Side-chain replacements in a nanobody against ribosomal protein uL18

The target was the large ribosomal subunit protein uL18 from Candidatus Gottesmanbacteria.

Target sequence, possibly one domain of the protein: MFGKLTKRQLQSKRKKRVRARISGTKDRPRLSISKTNYALYAQLIDDTKHAVFCGFTVKGKNITAAKKLGDVIIKETLKRKIKSVVFDRSANRYHGVVKQIADTIRAGGIKL

Starting nanobody, numbered sequentially rather than by an antibody scheme: EVQLVESGGGLVQAGGSLRLSCVASGIDASLEIMAWYRQPPGNERDWVATINIIGDNPADSVKGRFTVSRDNAKNTLYLQMNSLEPEDTATYYCWDYDRDIWGQGTLVTVSS

Predicted complex (target, then binder):
Amino acid sequence: MFGKLTKRQLQSKRKKRVRARISGTKDRPRLSISKTNYALYAQLIDDTKHAVFCGFTVKGKNITAAKKLGDVIIKETLKRKIKSVVFDRSANRYHGVVKQIADTIRAGGIKL
Amino acid sequence: EVQLVESGGGLVQAGGSLRLSCVASGIDASLEIMAWYRQPPGNERDWVATINIIGDNPADSVKGRFTVSRDNAKNTLYLQMNSLEPEDTATYYCWDYDRDIWGQGTLVTVSS
């Protein structure tokens, strides 16, 4: 009632809203994108089993790092014969680095 | 050295069809991930479709009308374009993902 949400609480609330609209499966896993202070991180997730298939980390938060992350995601998804993923930008806005990750994955022929 | 050469562009009436070809020349090139892009007059280059080891993935704007295929014996990538619309007017380029090389382009003009 009187609570103004802290920055952490607002980010957590945004994350929950985004995730509630999307869910991954074994054949179409959820690709969760996160940014840390120094790196880009991603996970492929089967939400029906609460299982993480794999995680990816690249140093940097620029366009070059986004392209690198996209490339490793493409290679791993093709290795697993995954044709499509559910793109989960989490609480991040869809442009800049996050958009570049999506564009790179799309260029590799993975459906988002 | 590997080169990509597009062909098959031309003038076609709306509702018509064209098949573009992209021949890879050079040594024994492995073409695992290949894509078509297009650049409409006065606009930036847009992704059209990608083919990889699993299959093809067309952009939503051309899904159901455009199909990517390839003939590995001829090192040739194809773009079958059906139900063409004036907004499909563009220079079409093929692109090799792993080598980051582009063809010279082939012009497609769709008249009303």

Every structure and outcome here came from a prediction, and none was confirmed by experiment.

The first design made two replacements in the nanobody's CDR2, I54V+N57K. I54 had rested against target L78, K81 and K83, and N57 against target G109 and K111. Predicted binding was much weaker, and the starting sequence remained the current lead. No reliable binding pose emerged. A lysine beside target K111 may have been repelled, although the two replacements were not separated.

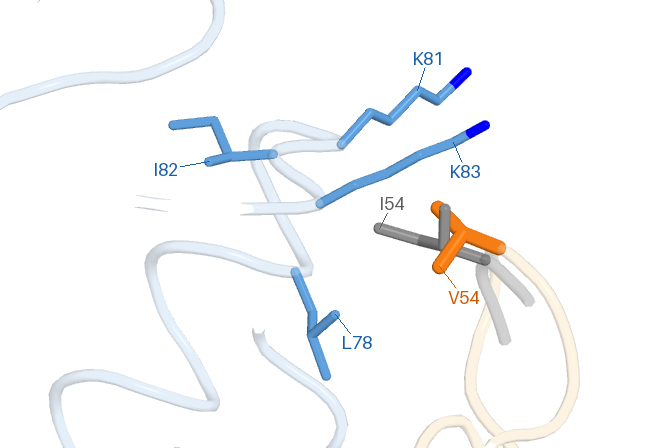
I54V beside target L78, K81 and K83, with the old side chain gray, the new one orange and target residues blue. Throughout, dashed lines are the polar contacts of just the one model drawn; some don't hold up in repeat predictions, and the text doesn't count them.

Next came N52D, in CDR2. The asparagine had touched target L78 and hydrogen-bonded to the backbone of target G108 and G109. The calculation disfavored the replacement and left the pose uncertain. Aspartate has nearly the same shape but cannot donate a hydrogen bond, and its charge probably sat poorly near backbone carbonyls.

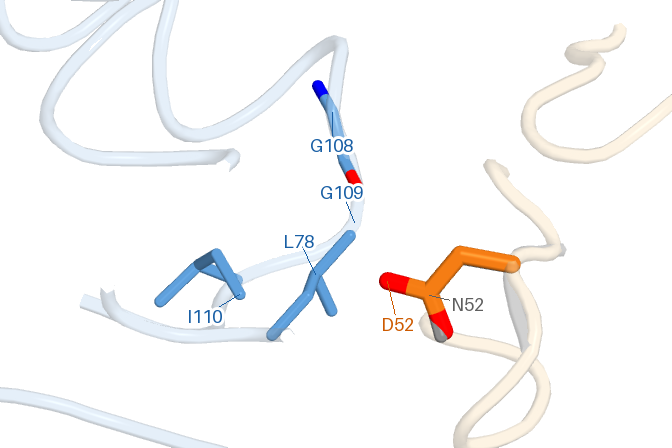
N52D, overlaid on the current lead's pose, with target L78, G108 and G109.

In CDR3, Y97G+D98L replaced a tyrosine that hydrogen-bonded to target D71 and lay against target I74, and an aspartate that formed a salt bridge with target K75. The pair was computed to be highly unfavorable. The nanobody could not be placed with confidence, plausibly because neither new residue could supply those polar contacts.

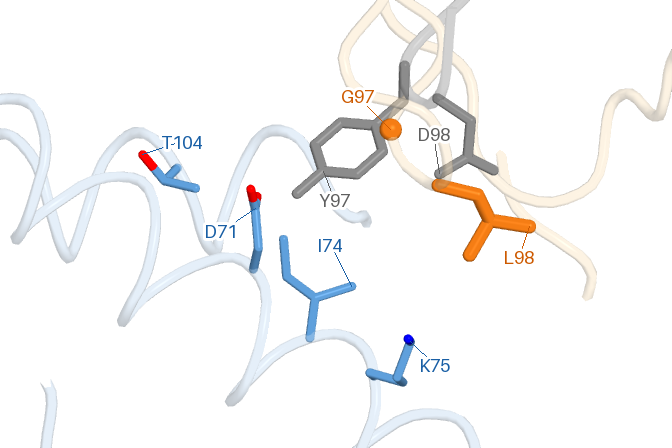
Y97G+D98L with target D71, I74 and K75.

N52Q lengthened the amide side chain that had met target L78 and the backbone of target G108 and G109. Predicted binding was sharply reduced, with no dependable pose. Since glutamine keeps the amide, the result suggested that reach mattered here as well as chemistry.

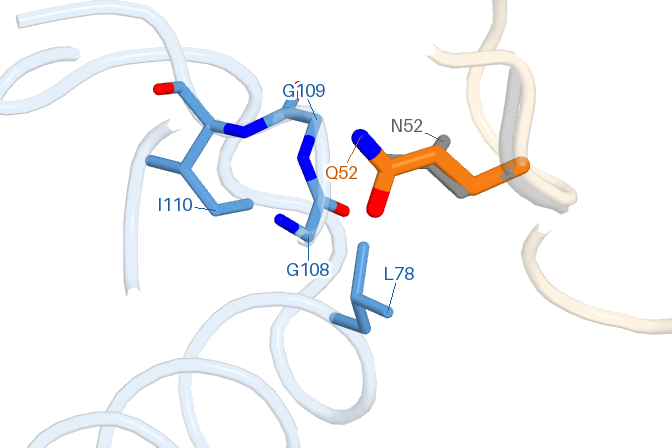
N52Q, overlaid on the current lead's pose, with target L78, G108 and G109.

Y97W put a larger ring where tyrosine had contacted target D71 and I74. This was predicted to destabilize the complex greatly. The new contacts could not be assigned, but tryptophan lacks the hydroxyl and may have been unable to present its own donor to target D71.

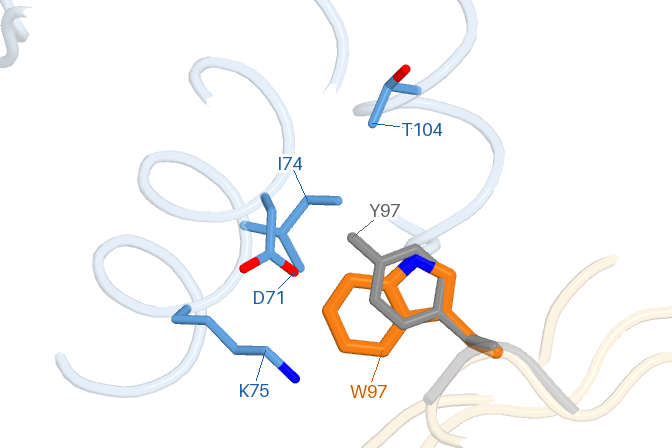
Y97W, superimposed on the current lead's pose, near target D71 and I74.

I54Y introduced an aromatic ring at the CDR2 position that leaned on target L78, K81 and K83. Predicted binding was weaker. The pose was unresolved, and one possible reading was that tyrosine was too bulky for this spot.

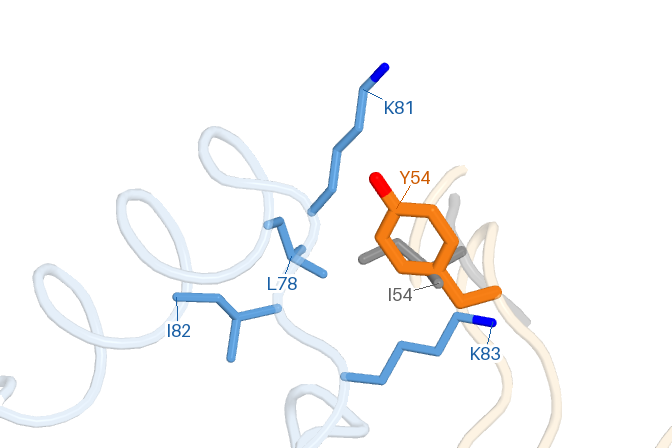
I54Y among target L78, K81, I82 and K83.

In CDR1, I33V trimmed one carbon from a side chain in contact with target L78 and G108. The design was strongly disfavored by the calculation and had no trustworthy pose. The full length of isoleucine may have been needed to reach the target leucine.

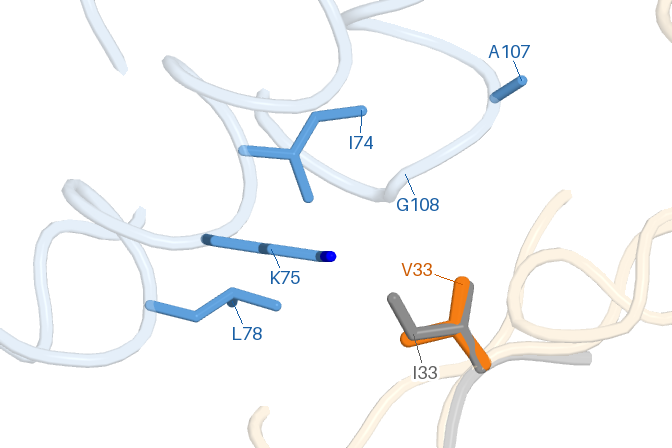
I33V with target I74, L78 and G108.

T50H+I53L changed two CDR2 residues. T50 had hydrogen-bonded to the backbone of target A107 and nestled against target A107, G108 and G109, while I53 only grazed target L78. Predicted binding fell steeply, and no clear pose remained. Histidine probably could not fit so close to the target backbone, though the leucine may also have contributed.

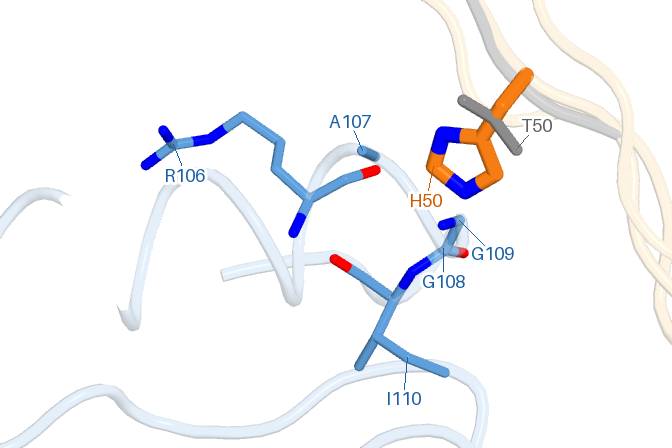
T50H, overlaid on the current lead's pose, with target A107, G108 and G109.

I53T placed a smaller, polar residue at the position that just brushed target L78. Predicted binding improved, and this design became the current lead. Threonine made the same marginal contact, so the contacts did not explain the gain.

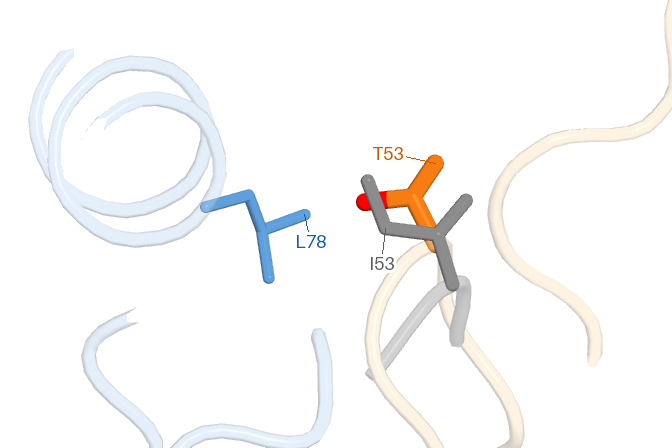
I53T beside target L78.

On that background came I54V+Y97R. I54 had lain against target L78, K81, I82 and K83, and Y97 had hydrogen-bonded to target D71 and touched target I74. The calculation favored the pair, and both were carried forward with T53.

Valine kept the contacts with target K81 and K83, and arginine formed a salt bridge with target D71. Elsewhere, the nanobody's framework residue W47 gained contact with target A107, its D56 made a backbone hydrogen bond to target K111, and its N57 bonded to the backbone of target R106. Nanobody W95 lost contact with target A107, but two like-charge pairings also disappeared, nanobody K63 with target K111 and nanobody D98 with target D71. Better charge matching was a plausible reason for the gain, although neither replacement was tried alone.

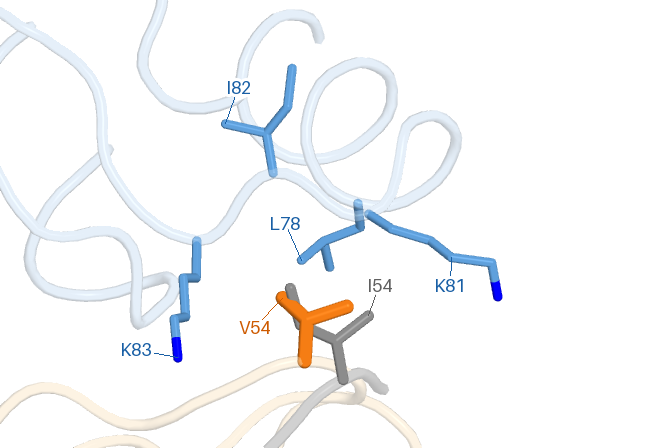
I54V with target L78, K81, I82 and K83.

T50V exchanged a hydroxyl for a methyl group in the residue that bonded to the backbone of target A107 and touched target A107 through G109. Predicted binding was far weaker than for the current lead. Valine still touched target A107 and G109, but the hydrogen bond was gone, as were the contacts just gained by nanobody W47, D56 and N57. With the shape so little changed, the hydroxyl appeared to help seat this whole region.

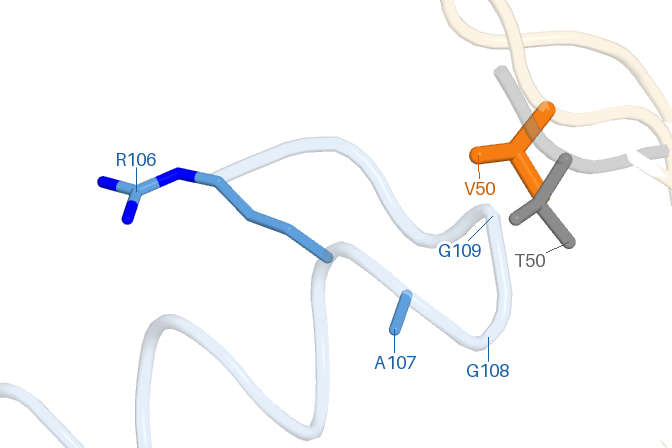
T50V against target R106, A107, G108 and G109.

D56W+P58Y brought two aromatic residues into CDR2. D56 had made a backbone hydrogen bond to target K111, and P58 had no consistent contact with the target. The combination was computed to be favorable and became the current lead. W56 kept the backbone bond, and Y58 likewise found no lasting partner, leaving the gain unexplained by contacts. Removing a charge or a proline might have altered the loop's preferred shape.

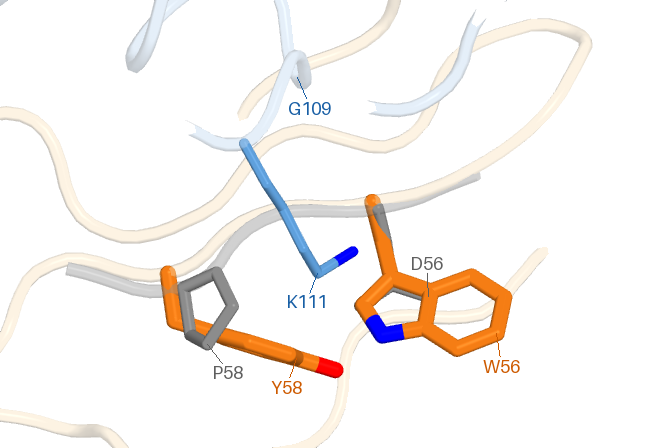
D56W+P58Y with target G109 and K111.

The next design was I33L+N57I. I33 had touched target L78, while N57 lay against target G109 and hydrogen-bonded to the backbone of target R106 and I110. A large drop in predicted binding followed, without a reliable pose. Isoleucine's side chain cannot make those bonds, and leucine's different branching may have added to the cost.

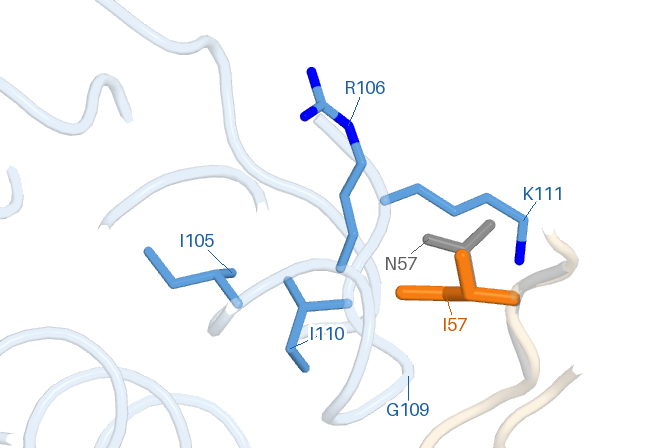
N57I, superimposed on the current lead's pose, with target R106, G109 and I110.

N57G+R97H removed the amide that bonded to the backbone of target R106 and I110, along with the arginine paired with target D71. Predicted binding was reduced. Glycine scarcely reached target G109, histidine made a hydrogen bond to target D71 in place of the salt bridge, and nanobody W56 lost its bond to target K111. Thinner polar contacts at either site could have been responsible.

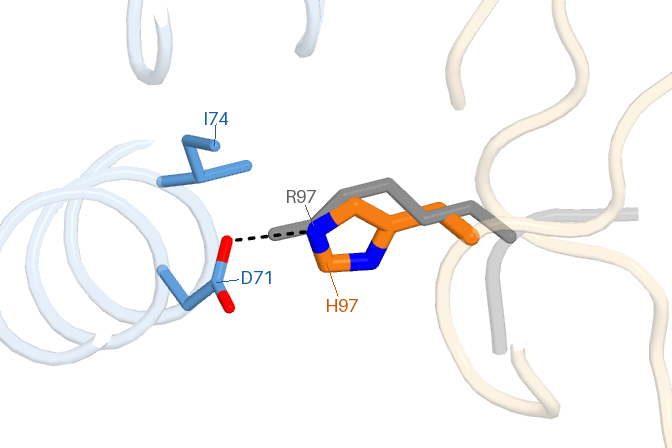
R97H near target D71 and I74.

V54H+R97L replaced the valine resting on target K81 and K83 and the arginine bridging to target D71. The calculation heavily disfavored this design and gave it no settled pose. Leucine offers nothing to a carboxylate, and histidine may have been an awkward neighbor for two lysines.

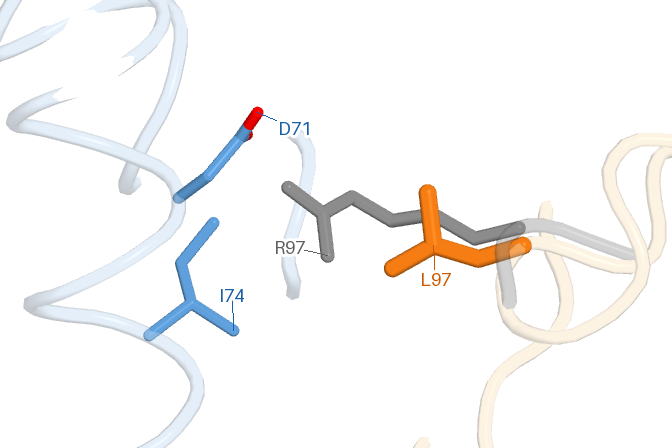
R97L, overlaid on the current lead's pose, near target D71 and I74.

G55Q added a side chain at a CDR2 position that had only skimmed target G109. It was predicted to destabilize the complex severely, and the pose became uncertain. Glycine may have allowed a tight turn or a close approach that glutamine could not, so a residue with little contact was not necessarily free to change.

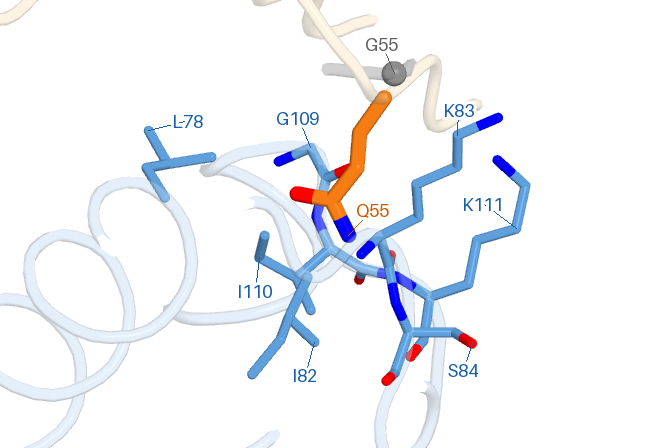
G55Q, superimposed on the current lead's pose, with target K83, G109 and K111.

V54L+N57Q lengthened two side chains by one carbon each. V54 had contacted target K81 and K83, and N57 had touched target G109 and bonded to the backbone of target R106 and I110. Predicted binding was greatly reduced. Leucine added contact with target L78, and glutamine touched target G109 and K111 and kept the bond to target I110. However, the bond to target R106 was lost, as was the one from nanobody W56 to target K111. The added packing apparently did not make up for the disturbed hydrogen bonds.

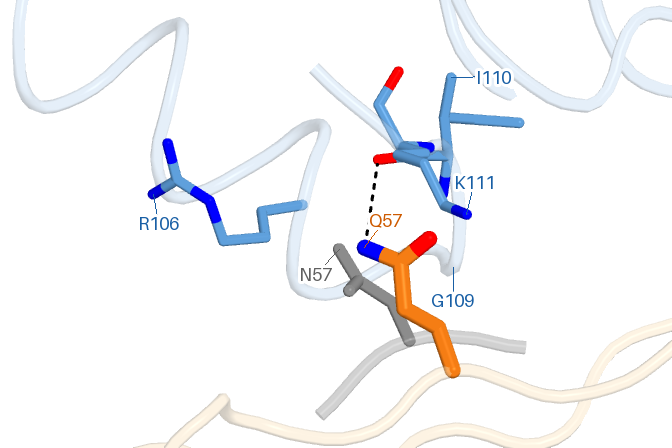
N57Q with target R106, G109, I110 and K111.

T50L+R97V put hydrocarbon side chains in place of the threonine bonded to the backbone of target A107 and the arginine paired with target D71. The result was computed to be very unfavorable. No convincing pose was found, probably because neither side chain could continue its predecessor's polar interaction.

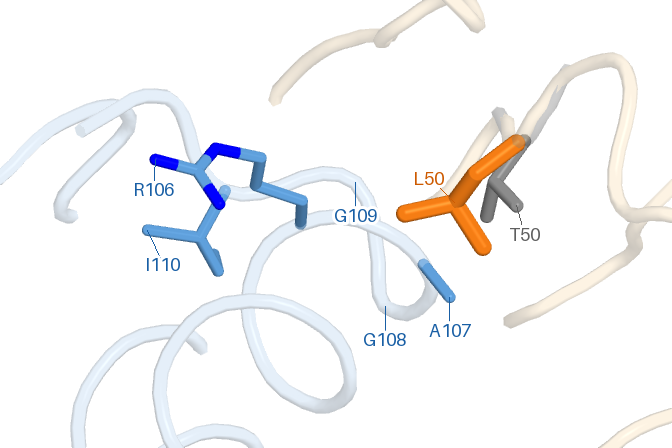
T50L, overlaid on the current lead's pose, with target A107, G108 and G109.

T50G+V54G stripped away the threonine side chain that met target A107 through G109 and the valine side chain that met target K81 and K83. Predicted binding was much weaker, and the nanobody's placement was unclear. Lost packing, the missing hydroxyl and a more flexible CDR2 could all have played a part.

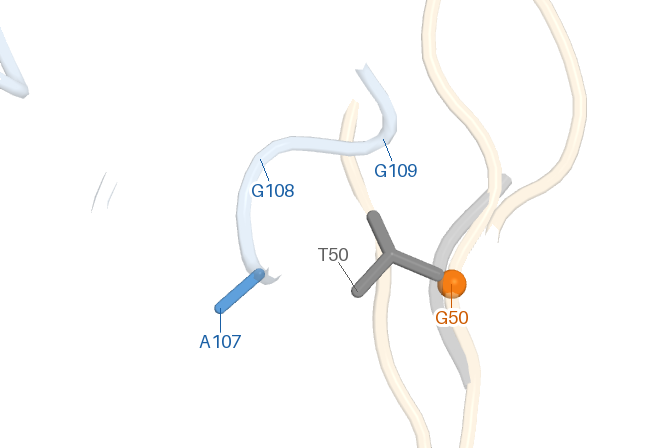
T50G, superimposed on the current lead's pose, with target A107, G108 and G109.

The best design overall carried I53T+I54V+D56W+P58Y+Y97R. Its predicted binding was far stronger than that of the starting nanobody, and its interface was modelled with confidence.

Its sequence was: EVQLVESGGGLVQAGGSLRLSCVASGIDASLEIMAWYRQPPGNERDWVATINTVGWNYADSVKGRFTVSRDNAKNTLYLQMNSLEPEDTATYYCWDRDRDIWGQGTLVTVSS

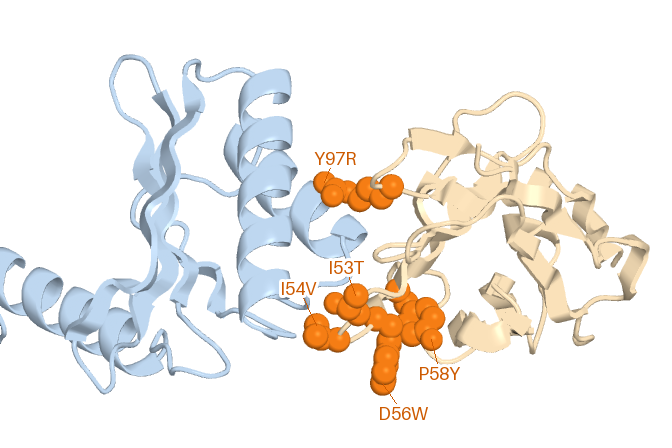
The whole final complex, with the target pale blue, the nanobody pale orange and the side chains that differ from the start as orange spheres.

What the predictions favored against this target was a close fit to the backbone from target R106 to K111, where a helix gives way to a loop. Short polar side chains in CDR2 carried that fit, with threonine at 50 and asparagine at 52 and 57, alongside glycine at 55 and a backbone bond from position 56. Around them, the favored nanobody had hydrophobic side chains: I33 on target L78, W47 on target R106 and A107, and a compact valine at 54 on target K81 and K83. At nanobody position 97, the favored designs offered a partner for target D71, with arginine in the best of them. Nanobody positions 53, 56 and 58 accepted new side chains, though the contacts did not show why those helped.

The predictions argued against removing the hydroxyl at nanobody position 50, charging or lengthening the amide at 52, shortening I33, and placing tyrosine at 54, glutamine at 55 or tryptophan at 97. Every design that replaced N57, or left position 97 without a polar group, was also disfavored, although each of those carried a second replacement.